# Exploring a nanobody interface with a DUF302 protein

The starting design is a 114-residue nanobody that sits against helices and loops of a DUF302 domain-containing protein from Acidiferrobacter. Every structure and binding outcome described here is computed rather than measured.

Target sequence: MRRTAVMRRFLIGAAFALGTVGTCYAHNPLNAIQGPHIDLDKTIIKVPLAKGVSPKSALQAMKIEADTVNMKYVGDLQLSKQLKNMGIKSGVLTVYEFCSPPIAHLMVDADPAFAAYLPCRITMVAAGGRVWLEMLNLNMIIDGAHLKGKLRTQALRVRDDLDSILWAGAKGNW

Starting nanobody: QVQLVESGGGLVQAEGSLRLSCLVSGDVFTKYDKGWYRQAPGKQREFVARIYTSGRIIYADSVRGRFTISKDNSKKTLYLQMGSLQPEDTAVYYCRLNQEVDYWGQGTQVTVSS

A model of the two together, with the target as the first chain:
């Protein structure tokens, strides 16, 4: 039976209800929460690698451009290697992590919720016979959280920097 | 047709100044990030300065404080004001419009004598 916010009650009056053992209903809010409808394609920015650009060349270009825009390449998560070790066939699937520590600090100081979006990521993924670079559409966060003033300015800088890194990777140049 | 034409290069004494210009033909000037790169003989091309469509500006460390990038949208012209020039700044300077597509100029020579 789907639960209401109302508990079923056959409870006795206050002093007389001492015997209603443990009928405190635990409500699982995750079961009651409906996530928003989203169009996945609008939540990301994606571009394919240009013809002749290898994953290795794309990564090199991203690292060089990240240095140019003062974004740190902090590491990667090679999920396709993990899938291969499990015996699962996979094309390339690698998460590349970039960070501006001063801006990340500013964002988290303003609202700790931003920590859940860190680090900024560009993911290389094989799909539809092509290799793609993808990242979050940061305008969703910037506009959706109604960022203003200095916080908005710094978020837009990260967006522009990640966009430059994305395109450098996709074109294999910087 | 998009063309980028650099001008303003030449020979200058150390500590001198030059102003480079890049005239952009076609209806693309405001749509792309704009920048300057340089290449010295026998070396790889390197980044010098960029102005994003948002107006944000970045510089290579080697030129920060000495060079100033600017633009004039009505003239479709990108500028690089170079001050305190050193022999190490000797190179061919290229302007670039980039993002999805790359447009490059032919380059203008800057030579800084000691």
């Amino acid at each position: 039976m789907r639960r209401t916010a109302v508990m079923r009650r056959f409870l006795i009056g206050a002093a007389f209800a001492l015997g209603t053992v443990g009928t405190c209903y635990a409500h699982n809010p995750l079961n009651a929460i409906q996530g928003p409808h989203i169009d996945l394609d609008k939540t990301i920015i994606k571009v394919p690698l240009a013809k002749g650009v290898s994953p290795k060349s794309a990564l090199q270009a991203m690292k060089i451009e990240a240095d140019t825009v003062n974004m740190k390449y902090v590491g990667d998560l090679q999920l396709s290697k993990q899938l291969k070790n499990m015996g699962i066939k996979s094309g390339v699937l690698t998460v590349y992590e970039f960070c501006s520590p001063p801006i990340a600090h500013l964002m988290v100081d303003a609202d700790p919720a931003f920590a859940a979006y860190l680090p900024c990521r560009i993911t290389m993924v094989a799909a539809g016979g092509r290799v793609w670079l993808e990242m979050l559409n940061l305008n969703m966060i910037i506009d959706g959280a109604h960022l203003k003033g200095k916080l908005r300015t710094q978020a837009l800088r990260v967006r522009d920097d990640l966009d430059s890194i994305l395109w450098a990777g996709a074109k294999g140049n910087w | 047709q998009v063309q980028l034409v650099e001008s303003g290069g030449g020979l200058v004494q150390a500590e001198g100044s030059l102003r480079l210009s890049c005239l952009v033909s076609g209806d693309v000037f405001t749509k792309y990030d704009k920048g300057w790169y340089r290449q010295a003989p026998g070396k790889q091309r390197e980044f010098v300065a960029r102005i994003y469509t948002s107006g944000r500006i970045i510089y290579a460390d080697s030129v920060r404080g000495r060079f100033t990038i600017s633009k004039d949208n009505s003239k479709k012209t990108l500028y690089l004001q170079m001050g305190s020039l050193q022999p190490e700044d000797t190179a061919v300077y290229y302007c670039r419009l980039n993002q999805e597509v790359d447009y490059w100029g032919q380059g203008t020579q800057v030579t800084v004598s000691s």

Numbering runs sequentially along each chain, without an antibody scheme, and residues belong to the nanobody unless marked as the target's.

In the framework, Y37 lies against target W174 and hydrogen-bonds to its backbone, while F47 rests on target T68. In the CDR2 loop, R50 and R56 form salt bridges with target E65 and D161 respectively, and Y52 meets target D160. In CDR3, R96, Q99, E100 and D102 gather around target W167, K171 and N173.

## I58K

What does lysine do at this CDR2 position?

Result: I58K ranks lower than the start. Isoleucine only grazes target T68 and V69, and the mutant cannot be placed reliably. A positive charge may suit this partly nonpolar patch poorly.

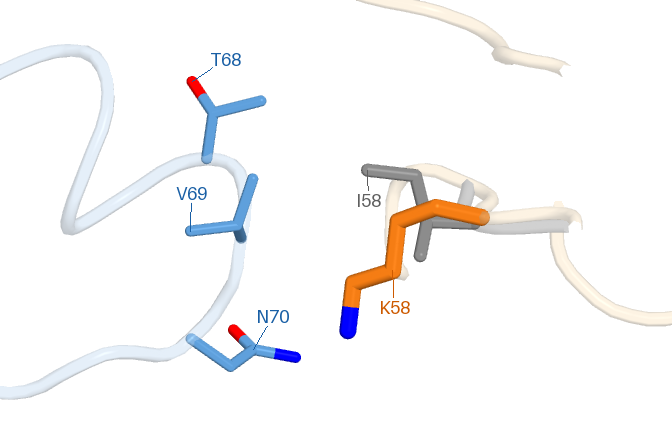
I58K near target T68, V69 and N70, with the old side chain gray, the new one orange and target residues blue. Only one of the repeated predictions is pictured each time, with dashes for its possible hydrogen bonds; only those that persist from model to model count as bonds in the text.

## R96L

How does leucine compare with arginine in CDR3?

Result: R96L is predicted to impair binding greatly. Arginine hydrogen-bonds to target N173 but lies near the similarly charged target K171. Leucine removes both features and leaves the binding geometry uncertain, suggesting that relief from repulsion cannot compensate for losing this long, polar side chain.

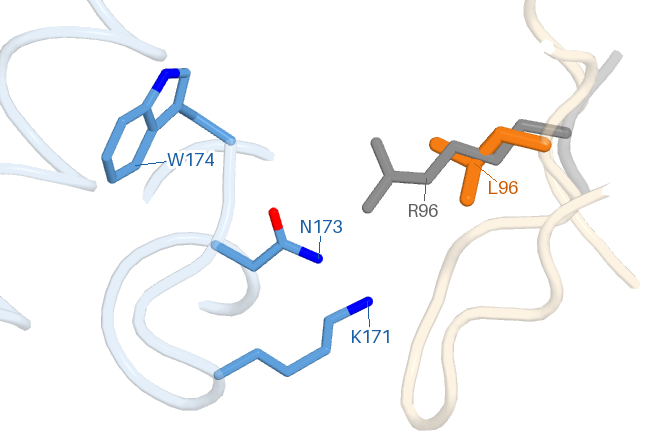
R96L beside target K171, N173 and W174.

## N98S

What follows from a smaller polar residue in CDR3?

Result: N98S ranks about the same and is not kept. Asparagine brushes target K171, whereas serine hydrogen-bonds to it, perhaps merely replacing a bond to water.

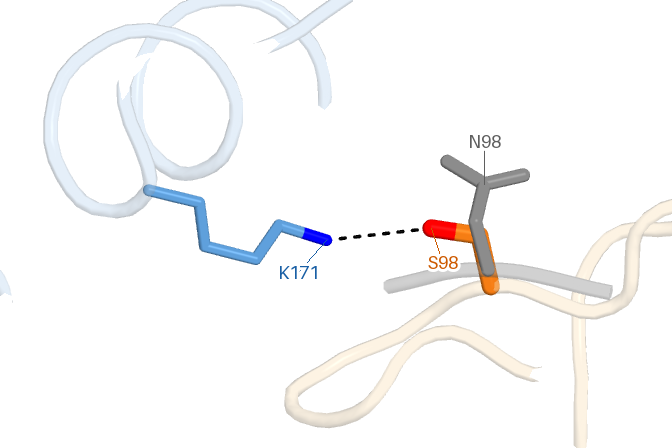
N98S with target K171.

## R96M

How does flexible methionine fare at position 96?

Result: Predicted affinity is far lower with R96M. Methionine approaches arginine's length but lacks the polar tip that meets target N173, and no dependable arrangement emerges. As with leucine, hydrophobic bulk seems insufficient.

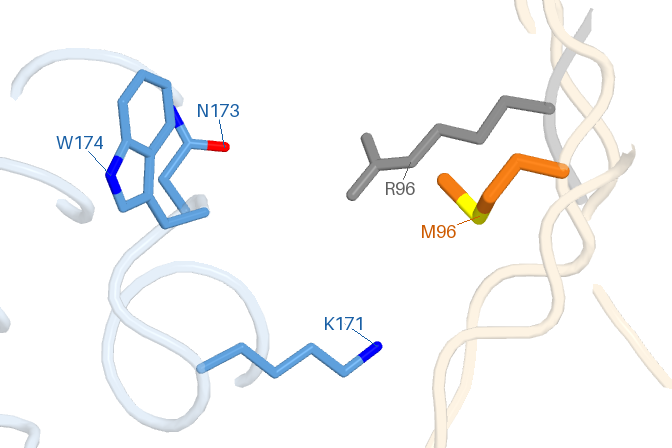
R96M near target K171, N173 and W174.

## E100I

What happens when this CDR3 glutamate becomes hydrophobic?

Result: The predicted effect of E100I is negative. Glutamate lies against target W167, and branched isoleucine may fit that ring less easily, though the mutant's placement is too uncertain to tell.

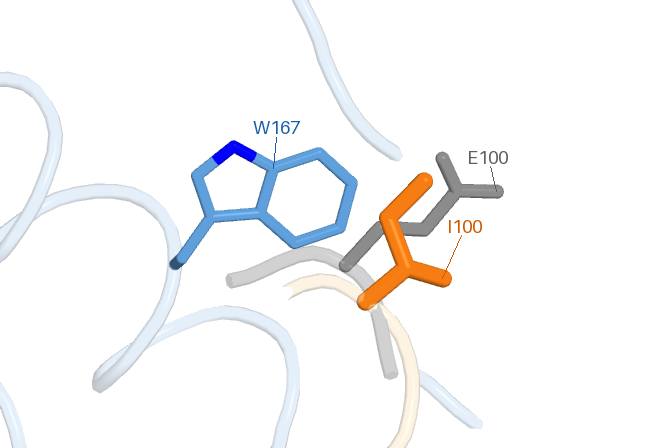
E100I beside target W167.

## R50T

How does a short polar residue behave at CDR2 position 50?

Result: R50T ranks far lower. Threonine has neither the charge nor the reach for arginine's salt bridge with target E65, which may explain why the complex becomes poorly defined.

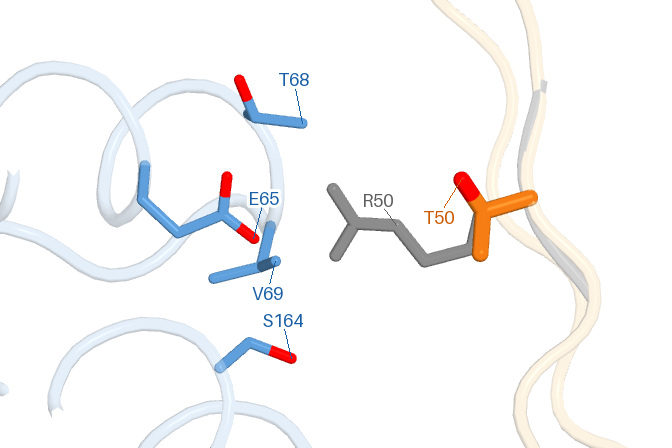
R50T laid onto the earlier design's pose, with target E65, T68, V69 and S164.

## R50L

What about leucine at the same site?

Result: R50L has a strongly negative predicted effect, so the start remains the working design. Leucine also cannot pair with target E65, and the mutant's position is unresolved. Both replacements point to the salt bridge as an anchor.

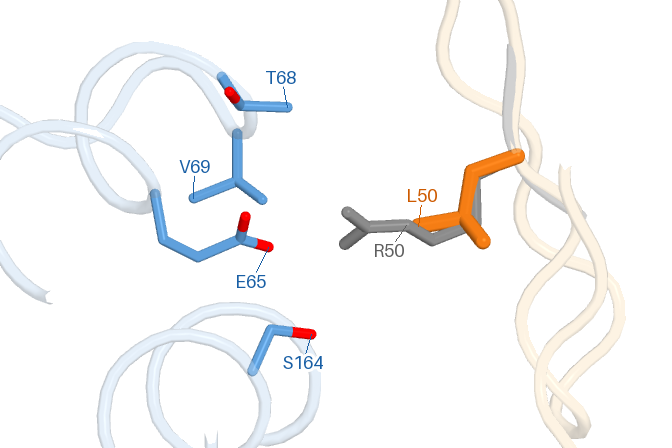
R50L overlaid on the earlier design's pose, near target E65, T68, V69 and S164.

## D33E/R56Y/I58Y/N98D

What comes of changing all three CDRs together?

Result: This mutant ranks far lower. Beforehand, D33 in CDR1 has no steady contact, I58 and N98 touch the target lightly, and R56 pairs with target D161. Losing that salt bridge might matter, but the new geometry is unreliable and no substitution can be singled out.

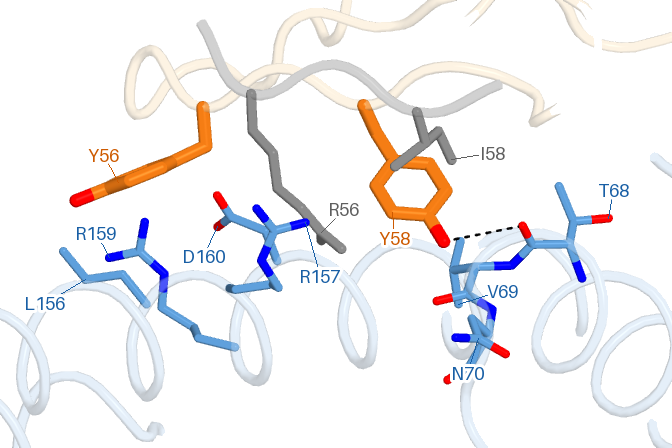
R56Y/I58Y with target T68, V69, N70, L156, R157, R159 and D160.

## N98Q

Does lengthening the amide at position 98 matter?

Result: N98Q is predicted to improve binding and enters the working design. Asparagine's faint contact with target K171 disappears, and glutamine has no steady partner. The E100 backbone gains a hydrogen bond to target K171, while R96 loses both its proximity to that lysine and its bond to target N173. The benefit may come indirectly, from CDR3 settling differently.

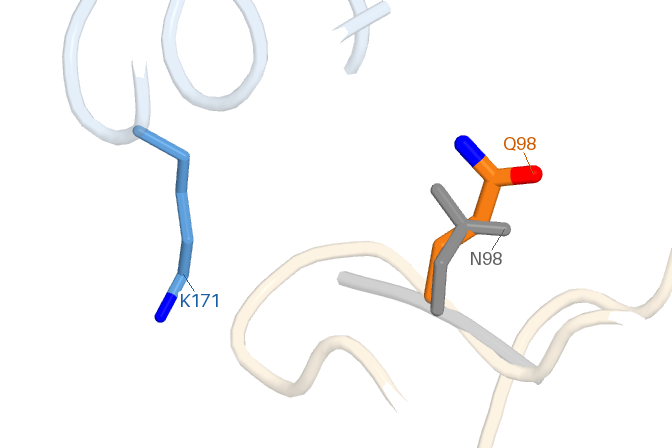
N98Q near target K171.

## R50G/Y52M/I58V/D102S

How do smaller side chains across CDR2 and CDR3 fare?

Result: Predicted affinity is much lower than for the working design. The substitutions remove side chains that bond to target E65, S164 and N173 from positions 50, 52 and 102 respectively, and shorten I58. No clear binding mode remains. Losing R50 is a plausible cause given its earlier mutants, though the other changes may contribute.

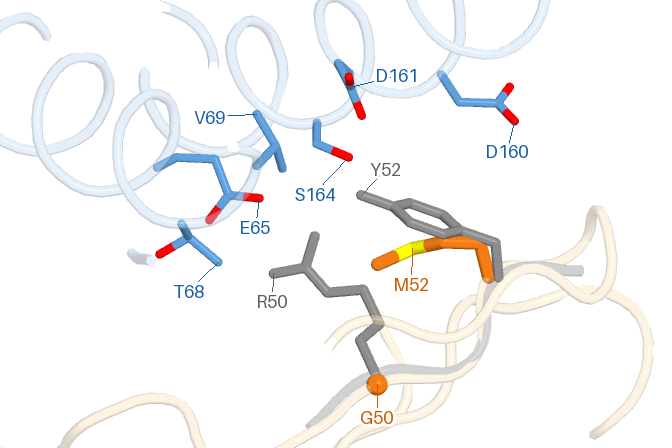
R50G/Y52M laid onto the earlier design's pose, with target E65, T68, V69, D160, D161 and S164.

## I58Y

What does tyrosine at position 58 do by itself?

Result: I58Y ranks far lower. Isoleucine skims target T68 and V69, while the mutant has no trustworthy placement. The larger ring may be hard to accommodate among its present neighbours.

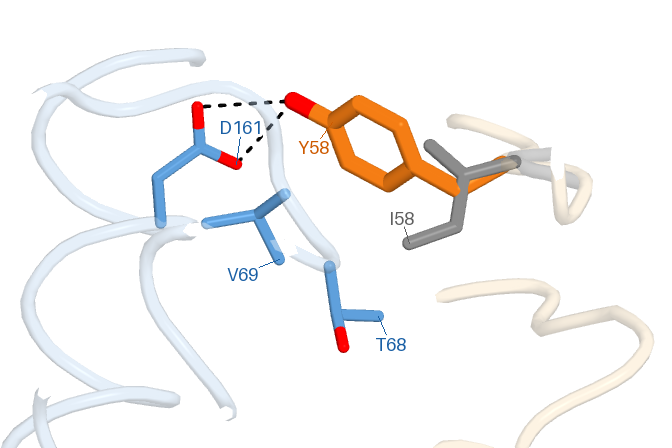
I58Y beside target T68, V69 and D161.

## Y52P/R96N/Q99T/E100Y

How does a CDR2 proline combine with a remodelled CDR3?

Result: The combination is predicted to impair binding severely. In the working design, Y52 and Q99 hydrogen-bond to target S164, Q99 and E100 lean on target W167, and R96 grazes target N173 and W174. Proline might distort CDR2, and replacing R96 has already proved costly, but the uncertain structure cannot separate these effects.

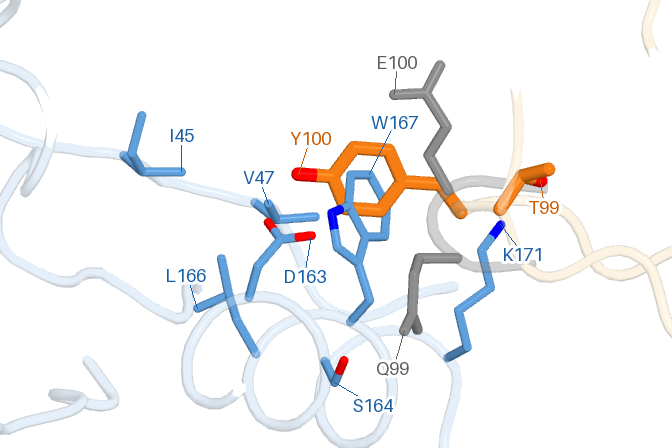
Q99T/E100Y overlaid on the earlier design's pose, with target I45, V47, D163, S164, L166, W167 and K171.

## Y52F

What is the effect of removing this tyrosine's hydroxyl?

Result: Y52F ranks higher and is carried forward with N98Q. The hydrogen bond to target S164 gives way to ring contact with target D160, and I58 settles against target T68. Without a hydroxyl to satisfy, the ring may let CDR2 sit more snugly.

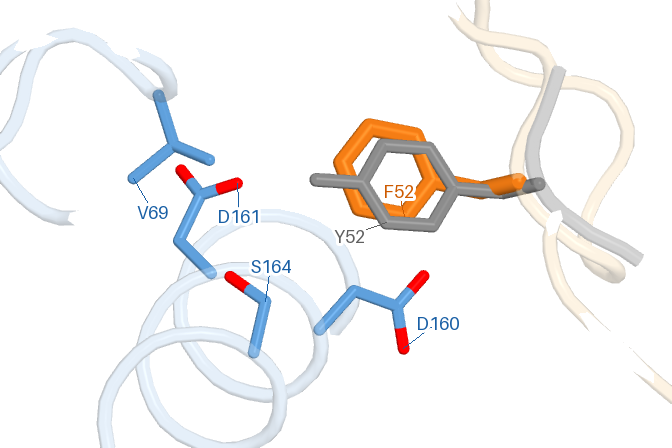
Y52F among target V69, D160, D161 and S164.

## R56H/I58Y/Q99G/E100R

What happens with two substitutions each in CDR2 and CDR3?

Result: The predicted effect is positive, and all four join the working design. H56 still rests on target R157, without arginine's like charge, and trades the salt bridge to target D161 for a hydrogen bond. Y58 nestles against target V69, N70, R157 and D161, hydrogen-bonding to the last two and to the target V69 backbone.

G99 gives up glutamine's contacts with target S164 and W167 and takes over the backbone bond to target K171 from position 100, where arginine stays against target W167. R50 gains a hydrogen bond to target S164, and F52 adds contact with target V69 and S164. Since I58Y alone ranks far lower, tyrosine seems to depend on its surroundings, perhaps H56 or F52. No single substitution can take the credit.

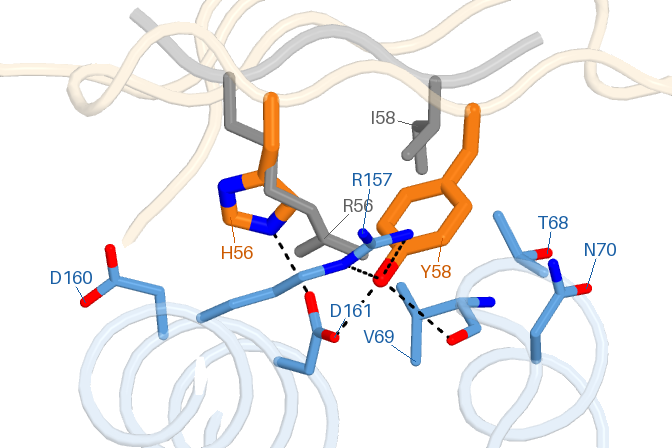
R56H/I58Y with target T68, V69, N70, R157, D160 and D161.

## V101R

Does another arginine in CDR3 make a difference?

Result: V101R leaves predicted affinity essentially unchanged and is set aside. Valine has no steady contact and arginine only just reaches target K171, suggesting a peripheral position.

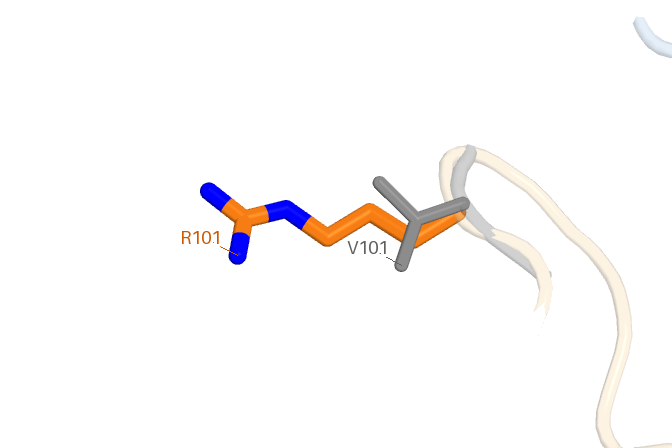
V101R, with no target residue close enough to be drawn.

## Y58Q

How does glutamine compare with tyrosine at position 58?

Result: Y58Q ranks far lower. Glutamine touches target V69 and bonds to the target T68 backbone, but drops tyrosine's contacts with target N70, R157 and D161. Y37 also loses target W174, F52 loses target V69, and D33 approaches the like-charged target D163. A new bond from S54 to target D160 apparently cannot compensate. In this setting, tyrosine seems to steady the wider interface.

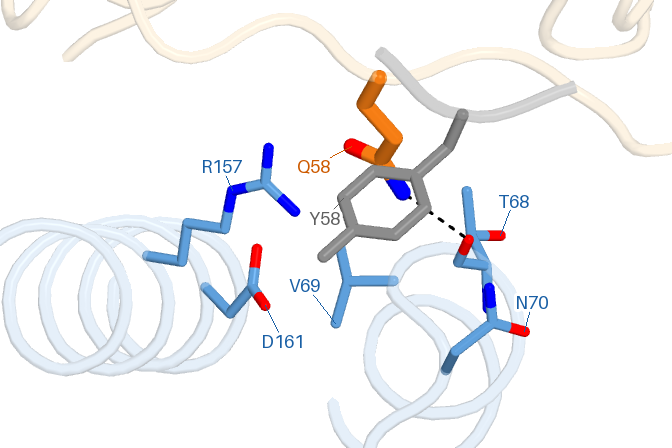
Y58Q near target T68, V69, N70, R157 and D161.

## G99L

What does a hydrophobic side chain do at CDR3 position 99?

Result: G99L is predicted to impair binding. Leucine lies against target D163, S164 and W167, R100 pairs with target D163, and S54 and H56 gain contact with target D160. However, target K171 loses its bond to the position 99 backbone and its salt bridge with D102. These losses may outweigh both the added contacts and the eased repulsion at R96.

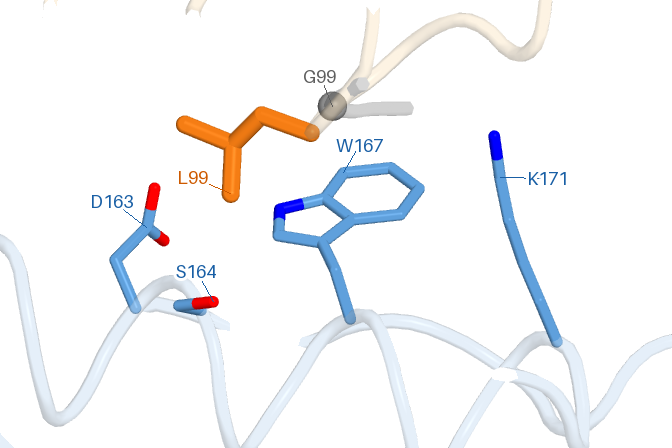
G99L beside target D163, S164, W167 and K171.

## Which design ranks highest overall?

The best design carries Y52F/R56H/I58Y/N98Q/Q99G/E100R. It ranks far higher than the start, and its interface is predicted with moderate confidence.

Final nanobody: QVQLVESGGGLVQAEGSLRLSCLVSGDVFTKYDKGWYRQAPGKQREFVARIFTSGHIYYADSVRGRFTISKDNSKKTLYLQMGSLQPEDTAVYYCRLQGRVDYWGQGTQVTVSS

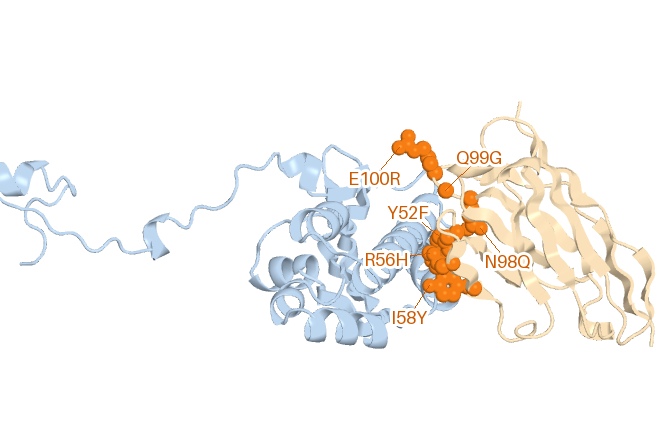
The whole final complex, with the target pale blue, the nanobody pale orange and side chains that differ from the start as orange spheres.

## What does this target want from a binder?

In CDR2, the predictions favor a long positive side chain at 50 for target E65, phenylalanine at 52 against target V69, D160 and S164, and tyrosine at 58 spanning target V69, N70, R157 and D161. That tyrosine is favored only alongside F52, H56, G99 and R100. Framework aromatics Y37 and F47 cover target W174 and T68.

In CDR3, they favor R96 and D102 around target K171 and N173, glutamine at 98, glycine over leucine at 99, and a long, flexible side chain at 100 against target W167.

They disfavor removing R50, making 96 hydrophobic, putting isoleucine at 100, and placing lysine or glutamine at 58. Extra contacts alone do not ensure higher predicted affinity, so each side chain is best judged together with its neighbours.